User: A phenylalanine on one helix of my target, a DUF1572 domain-containing protein from the Bacteroidota/Chlorobiota group, sits amid the residues facing a nanobody binder.

The target sequence is: MKNISALFIRHLDDLHKEISSYKNEKDIWKLTGDISNTPGNLCLHICGNLNFFIGNLIGNNGYVRYRDREFSDKNVSRARLLNLINETKNSVADILDKLNDEDFHKIYPDDRFGEKSTFAYIL

The starting nanobody is: QVQLQESGGGLVQPGGSLRLSCAASGDIFTIMPMGWYRQSPGKQRELVATILAGVLRIHVYSVKGRFTISRENAKNAWYLQMNSLKPEDTGVYYCHAELLYTEDSWGQGTQVTVSS

Predicted complex (target, then binder):
Amino acid sequence: MKNISALFIRHLDDLHKEISSYKNEKDIWKLTGDISNTPGNLCLHICGNLNFFIGNLIGNNGYVRYRDREFSDKNVSRARLLNLINETKNSVADILDKLNDEDFHKIYPDDRFGEKSTFAYIL
Amino acid sequence: QVQLQESGGGLVQPGGSLRLSCAASGDIFTIMPMGWYRQSPGKQRELVATILAGVLRIHVYSVKGRFTISRENAKNAWYLQMNSLKPEDTGVYYCHAELLYTEDSWGQGTQVTVSS
Repeated sequence: MKNISALFIRHLDDLHKEISSYKNEKDIWKLTGDISNTPGNLCLHICGNLNFFIGNLIGNNGYVRYRDREFSDKNVSRARLLNLINETKNSVADILDKLNDEDFHKIYPDDRFGEKSTFAYIL
Repeated sequence: QVQLQESGGGLVQPGGSLRLSCAASGDIFTIMPMGWYRQSPGKQRELVATILAGVLRIHVYSVKGRFTISRENAKNAWYLQMNSLKPEDTGVYYCHAELLYTEDSWGQGTQVTVSS
């Protein structure tokens, strides 16, 4: 498992760099070209996705995802977005780097999703 | 726009096997989840399995040991191998991708019927 978190961390680092690079903070919330999401909404969506699928489903950390808000929220400060990226990186690393091959075959009971837990399996 | 096309559904006896295929047209980034949901009559659509980054597979407990999600890296395609099928697996199976730049993409659905 030692290299799987690195893939996600690399993409989150690229996102952090992108969000940091805007000259004017308000440009984070502007549509350009044919892209249907602002950079800010893309950031919210990527972080929401990873916190749900890795944080909640694998790590059982209780993350509640408001997926519609990932696309509808606007004007979140750059500082909050960068902090969200860093928190997401820490969660991904903590959860995935602590797993071993045997842990991926275990069932993690969680009655917040009924009696069933998501089975994780690494190829 | 990414469009998803399922194939491989059908009628099968209990204990049988099916392989569902999903082909995507357009860009799908490998860190976004891609997978399968199902909807039984009168019930909500539910997650069956999803894969992140082509390697991290998440399956619901009810399909443990019976279903396996997989991806072909070069083909924008993923599969659901369904073994030891049971009547309760009957439903419409939808392939699904979360997309980096827009709303999720869903296939049209393929019927799986497990009956004697």

How do they meet?

Advisor: Every structure and binding effect here is inferred by computation, not observed. Numbering is sequential along each chain, rather than by an antibody scheme. That phenylalanine is the target's Phe53, touched by the binder's Pro33, Thr50 and Ile58. CDR2 also covers hydrophobic target residues such as Phe8 and Ile54, while CDR3 reaches the target's polar Ser36, His45, Arg65 and Arg67.

User: Rate the binder mutation A53M: helps, hurts, or neutral?

Advisor: Neutral, by prediction. Ala53 in CDR2 touches the target's Phe8, and the longer methionine also reaches target His11. There seems to be room for it, but the extra reach brings no clear benefit. The starting sequence remains the working design.

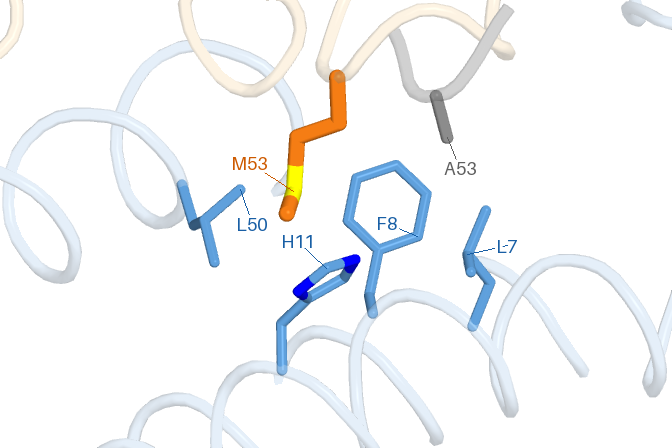
A53M beside target Leu7, Phe8, His11 and Leu50, with the old side chain gray, the new one orange and target residues blue. These views use one predicted model apiece and draw its polar contacts as dashes; the description keeps to bonds found in a majority of the models.

User: Characterise the effect of Y101H on binding.

Advisor: Neutral: predicted binding is about the same, and the mutation is not kept. Tyr101 in CDR3 lies against the target's Leu42 and hydrogen-bonds through its backbone to target Ser36. Histidine loses the leucine contact but preserves the bond, suggesting that the tyrosine ring contributes little.

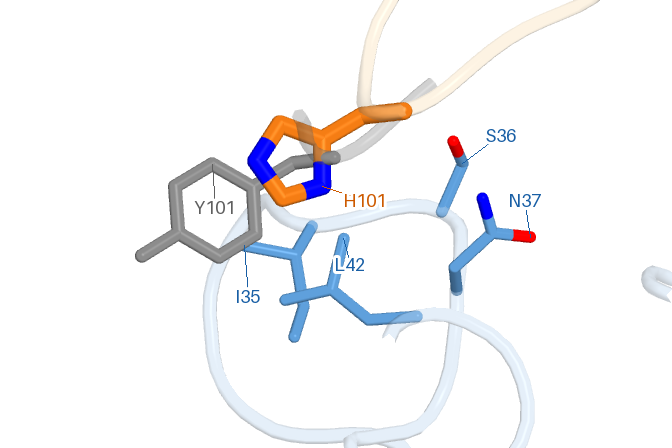
Y101H with target Ile35, Ser36, Asn37 and Leu42.

User: Does binding get worse or better with P33K?

Advisor: Worse, the prediction says, so proline stays. Pro33 in CDR1 rests against the target's Asn49 and Phe53. The lysine mutant cannot be placed reliably on the target, leaving no new contacts to read. A long, charged side chain may fit poorly in this spot.

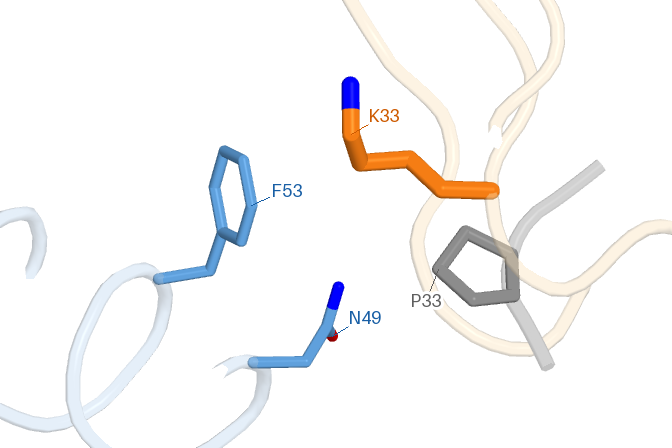
P33K next to target Asn49 and Phe53.

User: Does L56F help, hurt, or do neither?

Advisor: It is predicted to hurt and is dropped. Leu56 in CDR2 meets the target's Ile58 and Phe104, whereas the mutant's binding position is uncertain. Phenylalanine is also hydrophobic, so its larger, flat ring is the likelier problem.

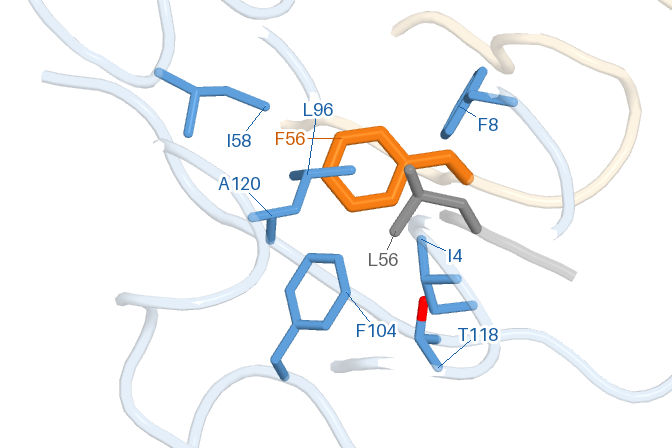
L56F among target residues including Phe8, Ile58, Leu96 and Phe104.

User: How would you characterise P33S/T102N?

Advisor: Neutral in the model, and neither mutation is carried forward. In CDR1, Ser33 trades proline's contacts for a hydrogen bond to the target's Asn49. In CDR3, Asn102 bonds to target Ser36 just as threonine does. The pair is tolerated, though opposing effects could be cancelling.

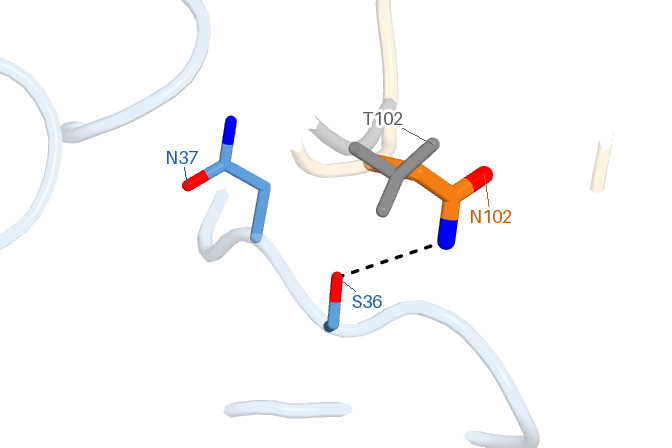
T102N near target Ser36 and Asn37.

User: Is binding worse or better with L99T?

Advisor: Better, by prediction, and this mutant becomes the working design. Leucine and threonine at this CDR3 position both make a backbone hydrogen bond to the target's His45, so direct contacts do not explain the gain. Elsewhere, binder Thr102 gains a backbone bond to target Arg67 and binder Leu56 reaches target Phe8, while binder Tyr101 loses its contacts. The smaller, beta-branched residue may let the loop settle differently.

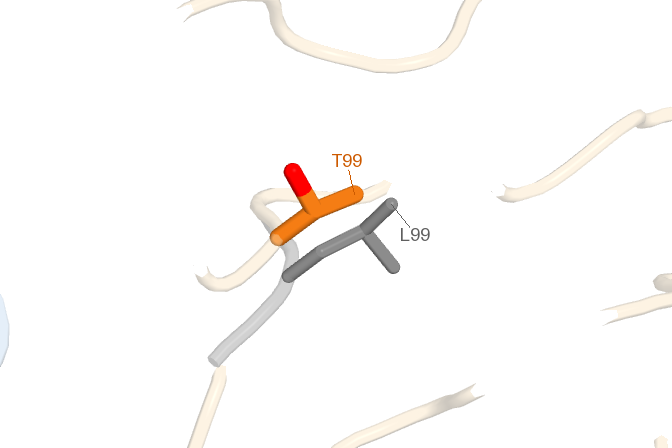
L99T, with no target residue close enough to be drawn.

User: Rate R57V.

Advisor: It hurts predicted binding, so arginine stays. In the working design, Arg57 of CDR2 pairs backbone to backbone with the target's Tyr121 and lies along that residue and target Leu123. The valine mutant has no dependable modelled complex. A short, branched side chain may be a poor substitute for a long, flexible, charged one.

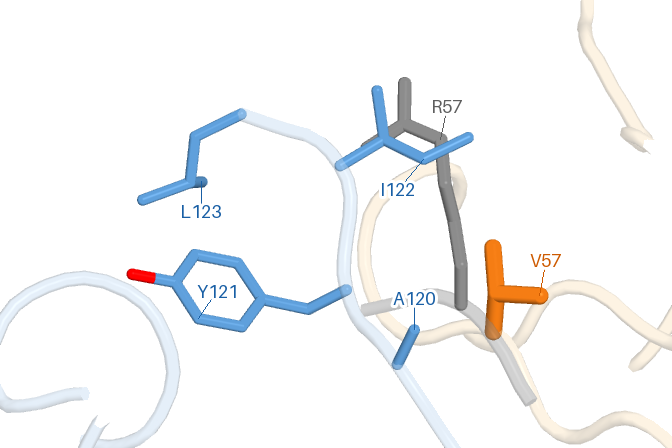
R57V alongside target Ala120, Tyr121, Ile122 and Leu123.

User: What is the effect of P33K/L52W?

Advisor: Strongly unfavourable: predicted binding suffers badly, and both are discarded. Binder Pro33 touches the target's Asn49 and Phe53, and Leu52 in CDR2 nestles among target Phe8, Phe53 and Ile54. No trustworthy arrangement emerges for the mutant. Lysine alone is already unfavourable in the starting design; tryptophan may add crowding, but its share is not isolated.

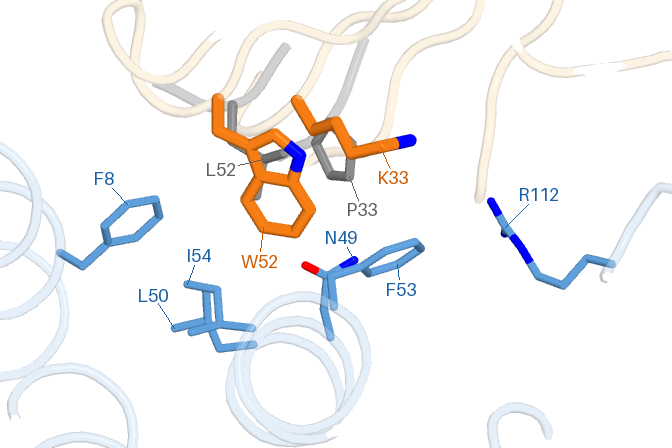
P33K/L52W with target residues including Phe8, Asn49, Phe53 and Ile54.

User: Worse or better with I31Y?

Advisor: Worse, the model indicates, and isoleucine is retained. Ile31 in CDR1 contacts the target's Phe8, His11 and Leu50. Tyrosine keeps His11 and finds target Ile46, but loses Phe8 and Leu50. A compact aliphatic side chain probably suits this hydrophobic patch better than a long ring with a polar tip.

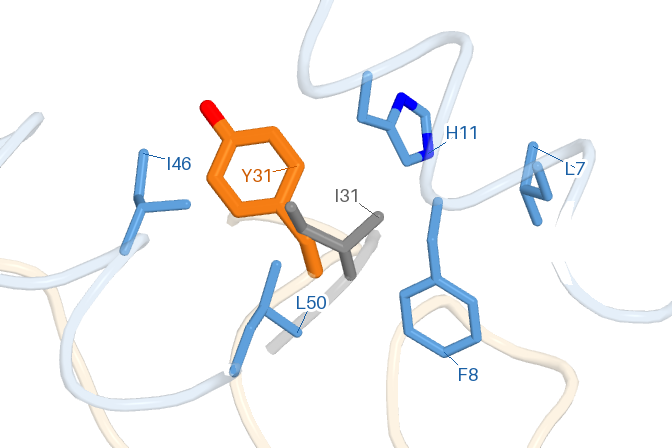
I31Y among target Leu7, Phe8, His11, Ile46 and Leu50.

User: Does E98Q help or hurt, or is it neutral?

Advisor: It is expected to hurt, so it is left out. Glu98 in CDR3 forms salt bridges with the target's Arg65 and Arg67 and touches target Phe53. Glutamine gives these up for a hydrogen bond to target Asn49. Since the side chains are nearly the same shape, the lost negative charge is the likely cause.

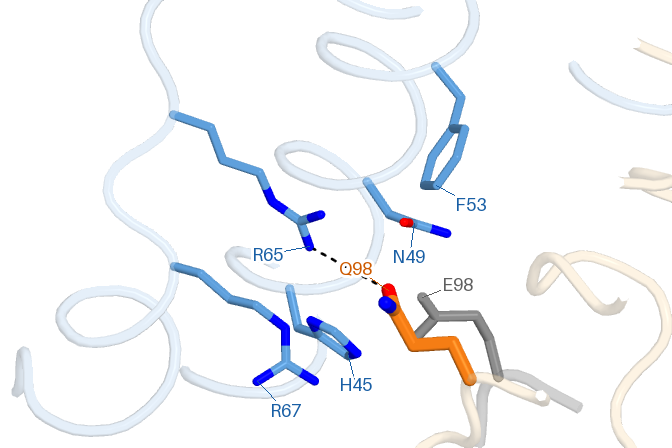
E98Q with target His45, Asn49, Phe53, Arg65 and Arg67.

User: Characterise L56F now that the working design carries L99T.

Advisor: Unfavourable again in the prediction, and leucine stays. Binder Leu56 here sits among the target's Phe8, Ile54, Ile58 and Leu96, while the phenylalanine mutant again lacks a reliable placement. The same result on both backgrounds supports a mismatch of size or shape.

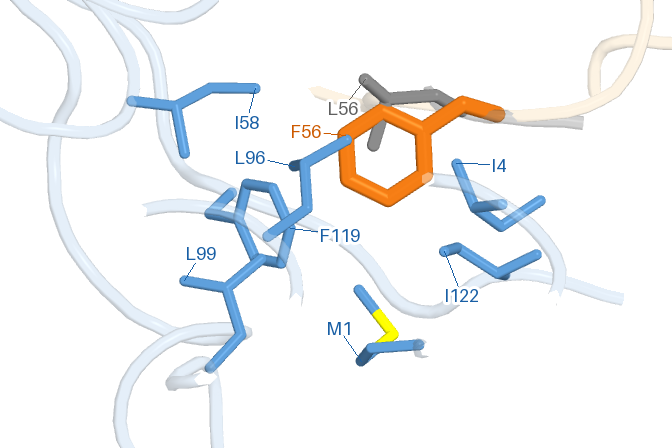
L56F near target residues including Ile4, Ile58, Leu96 and Ile122.

User: Does R57I/I58V make binding worse or better?

Advisor: Worse, as modelled, so neither is adopted. In CDR2, Arg57 runs along the target's Tyr121 and Leu123, and the binder's Ile58 touches the target's own Ile58. How the mutant would sit is unclear. The result echoes R57V, with another beta-branched residue at 57, but shortening position 58 could also contribute.

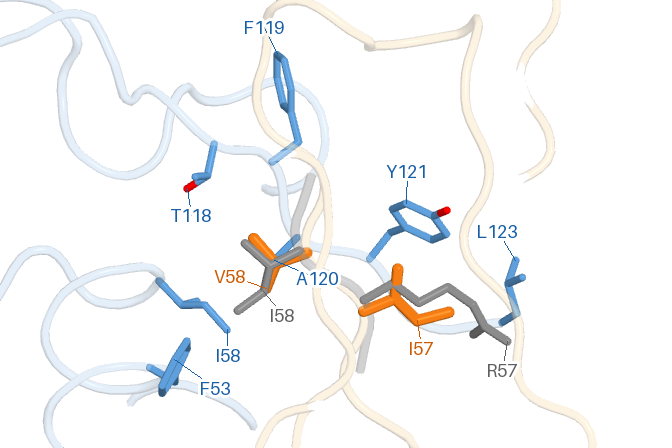
R57I/I58V laid onto the earlier design's pose, with target residues including Phe53, Ile58, Tyr121 and Leu123.

User: How do you rate T30R/A53M?

Advisor: It helps, by prediction, and both mutations enter the working design. Neither threonine nor arginine at CDR1 position 30 holds a consistent contact with the target. Binder Met53 keeps alanine's contact with target Phe8 and adds target Leu7, while binder Asp104 loses its salt bridge to target Arg67. Wider hydrophobic coverage might help, but A53M alone is neutral in the starting design, so neither mutation can take the credit.

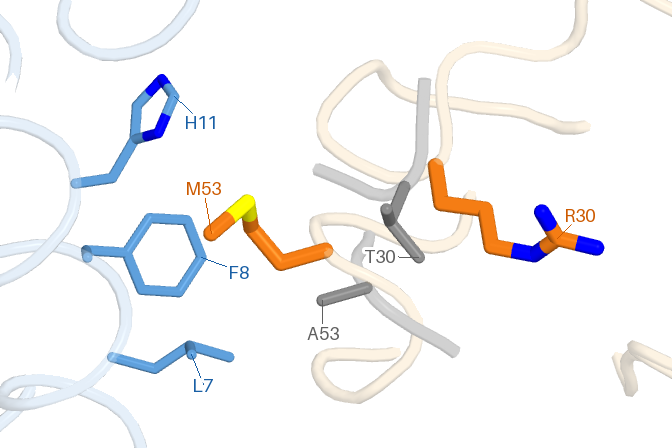
T30R/A53M near target Leu7, Phe8 and His11, with the old binder laid onto the new pose.

User: What effect does P33N have?

Advisor: Favourable: predicted binding improves, and Asn33 joins the working design. It replaces proline's contacts with target Asn49 and Phe53 by a hydrogen bond to Asn49. The binder also shifts, bringing its Met53 to target Leu50 and its Val55 to target Phe8, while its Ile31 leaves target His11. Given the lysine and serine mutants, a short polar side chain seems to fit here. Serine makes a bond to Asn49 too, in a neutral double mutant, so amide geometry or the shift may matter as well.

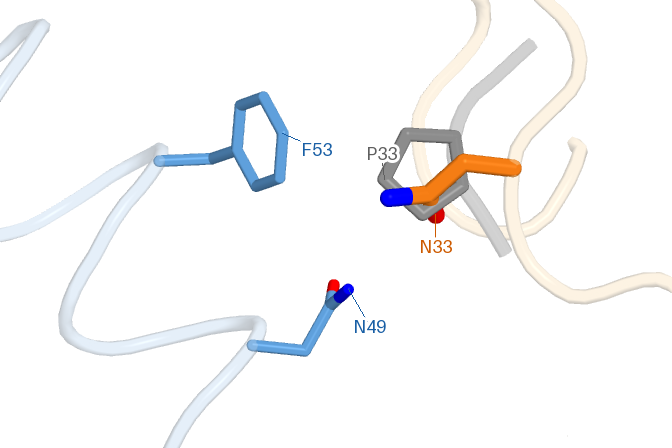
P33N beside target Asn49 and Phe53.

User: Is L56Q worse or better for binding?

Advisor: Far worse, according to the prediction, and it is rejected. Binder Leu56 now contacts the target's Phe8, Phe104 and Thr118; glutamine lies against target Ile4, Phe8 and Ile122. The binder moves, its Arg57 losing hold of target Ser117, Thr118 and Phe119 as its His59 and Tyr61 form new backbone bonds. A polar amide among hydrophobic residues probably costs more than those bonds repay.

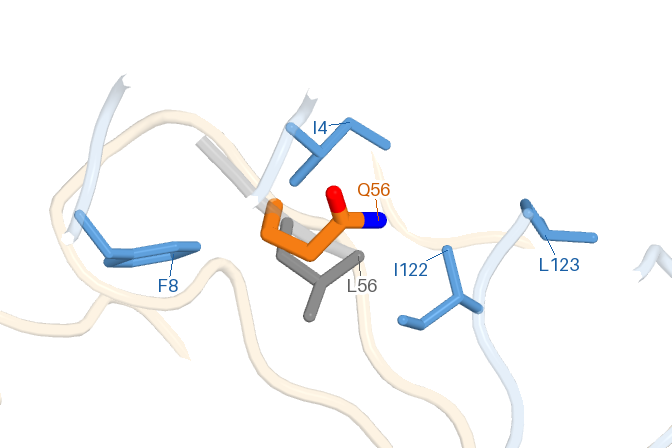
L56Q with target Ile4, Phe8, Ile122 and Leu123, the old binder laid onto the new pose.

User: Rate L56H/R57Y: helps, hurts, or neutral?

Advisor: It hurts predicted binding severely, so the working design is unchanged. Binder His56 only grazes the target's Ile122 and Leu123, giving up leucine's contacts. Binder Tyr57 touches target Leu123 but lacks arginine's backbone bonds to target Thr118 and Ala120. The binder shifts, and its Thr50 and Ile58 come off target Phe53. The loss fits the other substitutions at 56, though the two mutations cannot be separated.

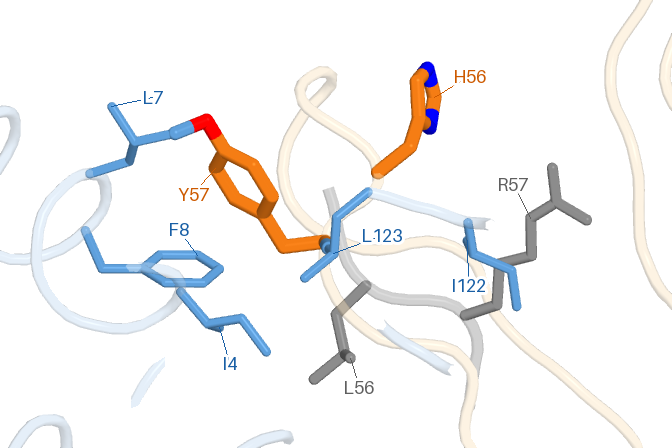
L56H/R57Y near target Ile4, Leu7, Phe8, Ile122 and Leu123, with the old binder laid onto the new pose.

User: Characterise V55I.

Advisor: Favourable in the model, and it is carried into the working design. Val55 in CDR2 touches the target's Ile4, Leu7 and Phe8; isoleucine keeps Leu7 and Phe8, and binder Met53 gains target His11. Several contacts elsewhere lapse, so the gain is not simply more contact. The slightly larger aliphatic side chain may fit this helix face more snugly.

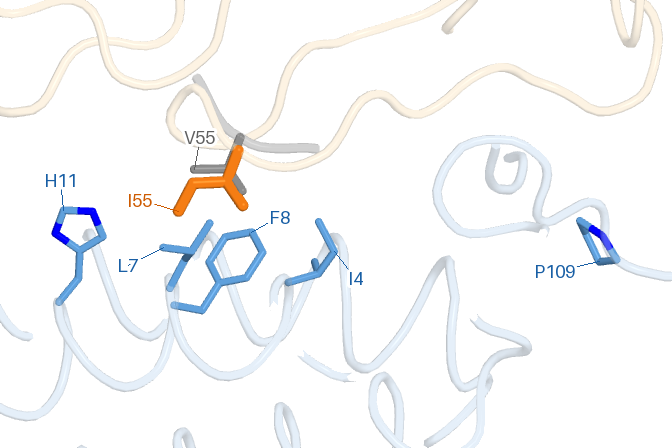
V55I with target residues including Ile4, Leu7, Phe8 and His11.

User: Does binding get worse or better with R57K?

Advisor: Most likely neither, by prediction, so arginine remains. In this working design's model, binder Arg57 has no persistent target contact. Lysine hydrogen-bonds to target Ser117, touches target Phe119 and pairs its backbone with target Ala120, without a clear benefit. Set against the valine, isoleucine and tyrosine mutants, this suggests that a long, flexible, positive side chain matters more than any particular contact.

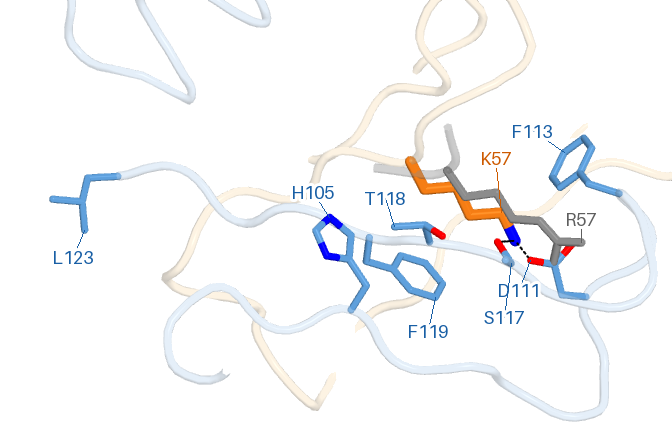
R57K among target residues including Ser117, Thr118, Phe119 and Leu123.

User: Which design comes out best overall?

Advisor: The one carrying T30R/P33N/A53M/V55I/L99T. It is predicted to bind far better than the start, with a confidently modelled interface.

Its sequence is: QVQLQESGGGLVQPGGSLRLSCAASGDIFRIMNMGWYRQSPGKQRELVATILMGILRIHVYSVKGRFTISRENAKNAWYLQMNSLKPEDTGVYYCHAETLYTEDSWGQGTQVTVSS

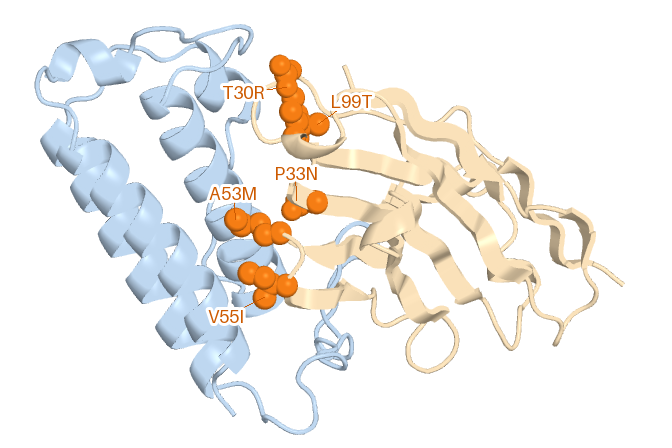
The whole final complex, with the target pale blue, the binder pale orange and side chains that differ from the start as orange spheres.

User: What does this target want from a binder?

Advisor: The predictions favour a hydrophobic CDR2 flanked by specific polar contacts. The binder's Leu52, Met53, Ile55 and Leu56 surround target Phe8, while its Thr50, Leu52 and Ile58 cover target Phe53. Flexible or branched nonpolar side chains suit this surface, especially leucine at 56 and isoleucine at 55.

On the polar side, they favour asparagine at binder position 33 facing target Asn49, and a negative charge at 98 facing target Arg65 and Arg67. Threonine is preferred to leucine at 99, where the backbone bonds to target His45, and either arginine or lysine suits 57. Backbone bonds from binder His59 to target Ile122 and from binder Leu100 to target Asn37 also support the modelled interface.

They disfavour, in the binder, lysine at 33, tyrosine at 31, phenylalanine or glutamine at 56, valine at 57 and removal of the charge at 98. Tryptophan at 52, histidine at 56, isoleucine or tyrosine at 57 and valine at 58 also warrant caution, although they appear only in double mutants.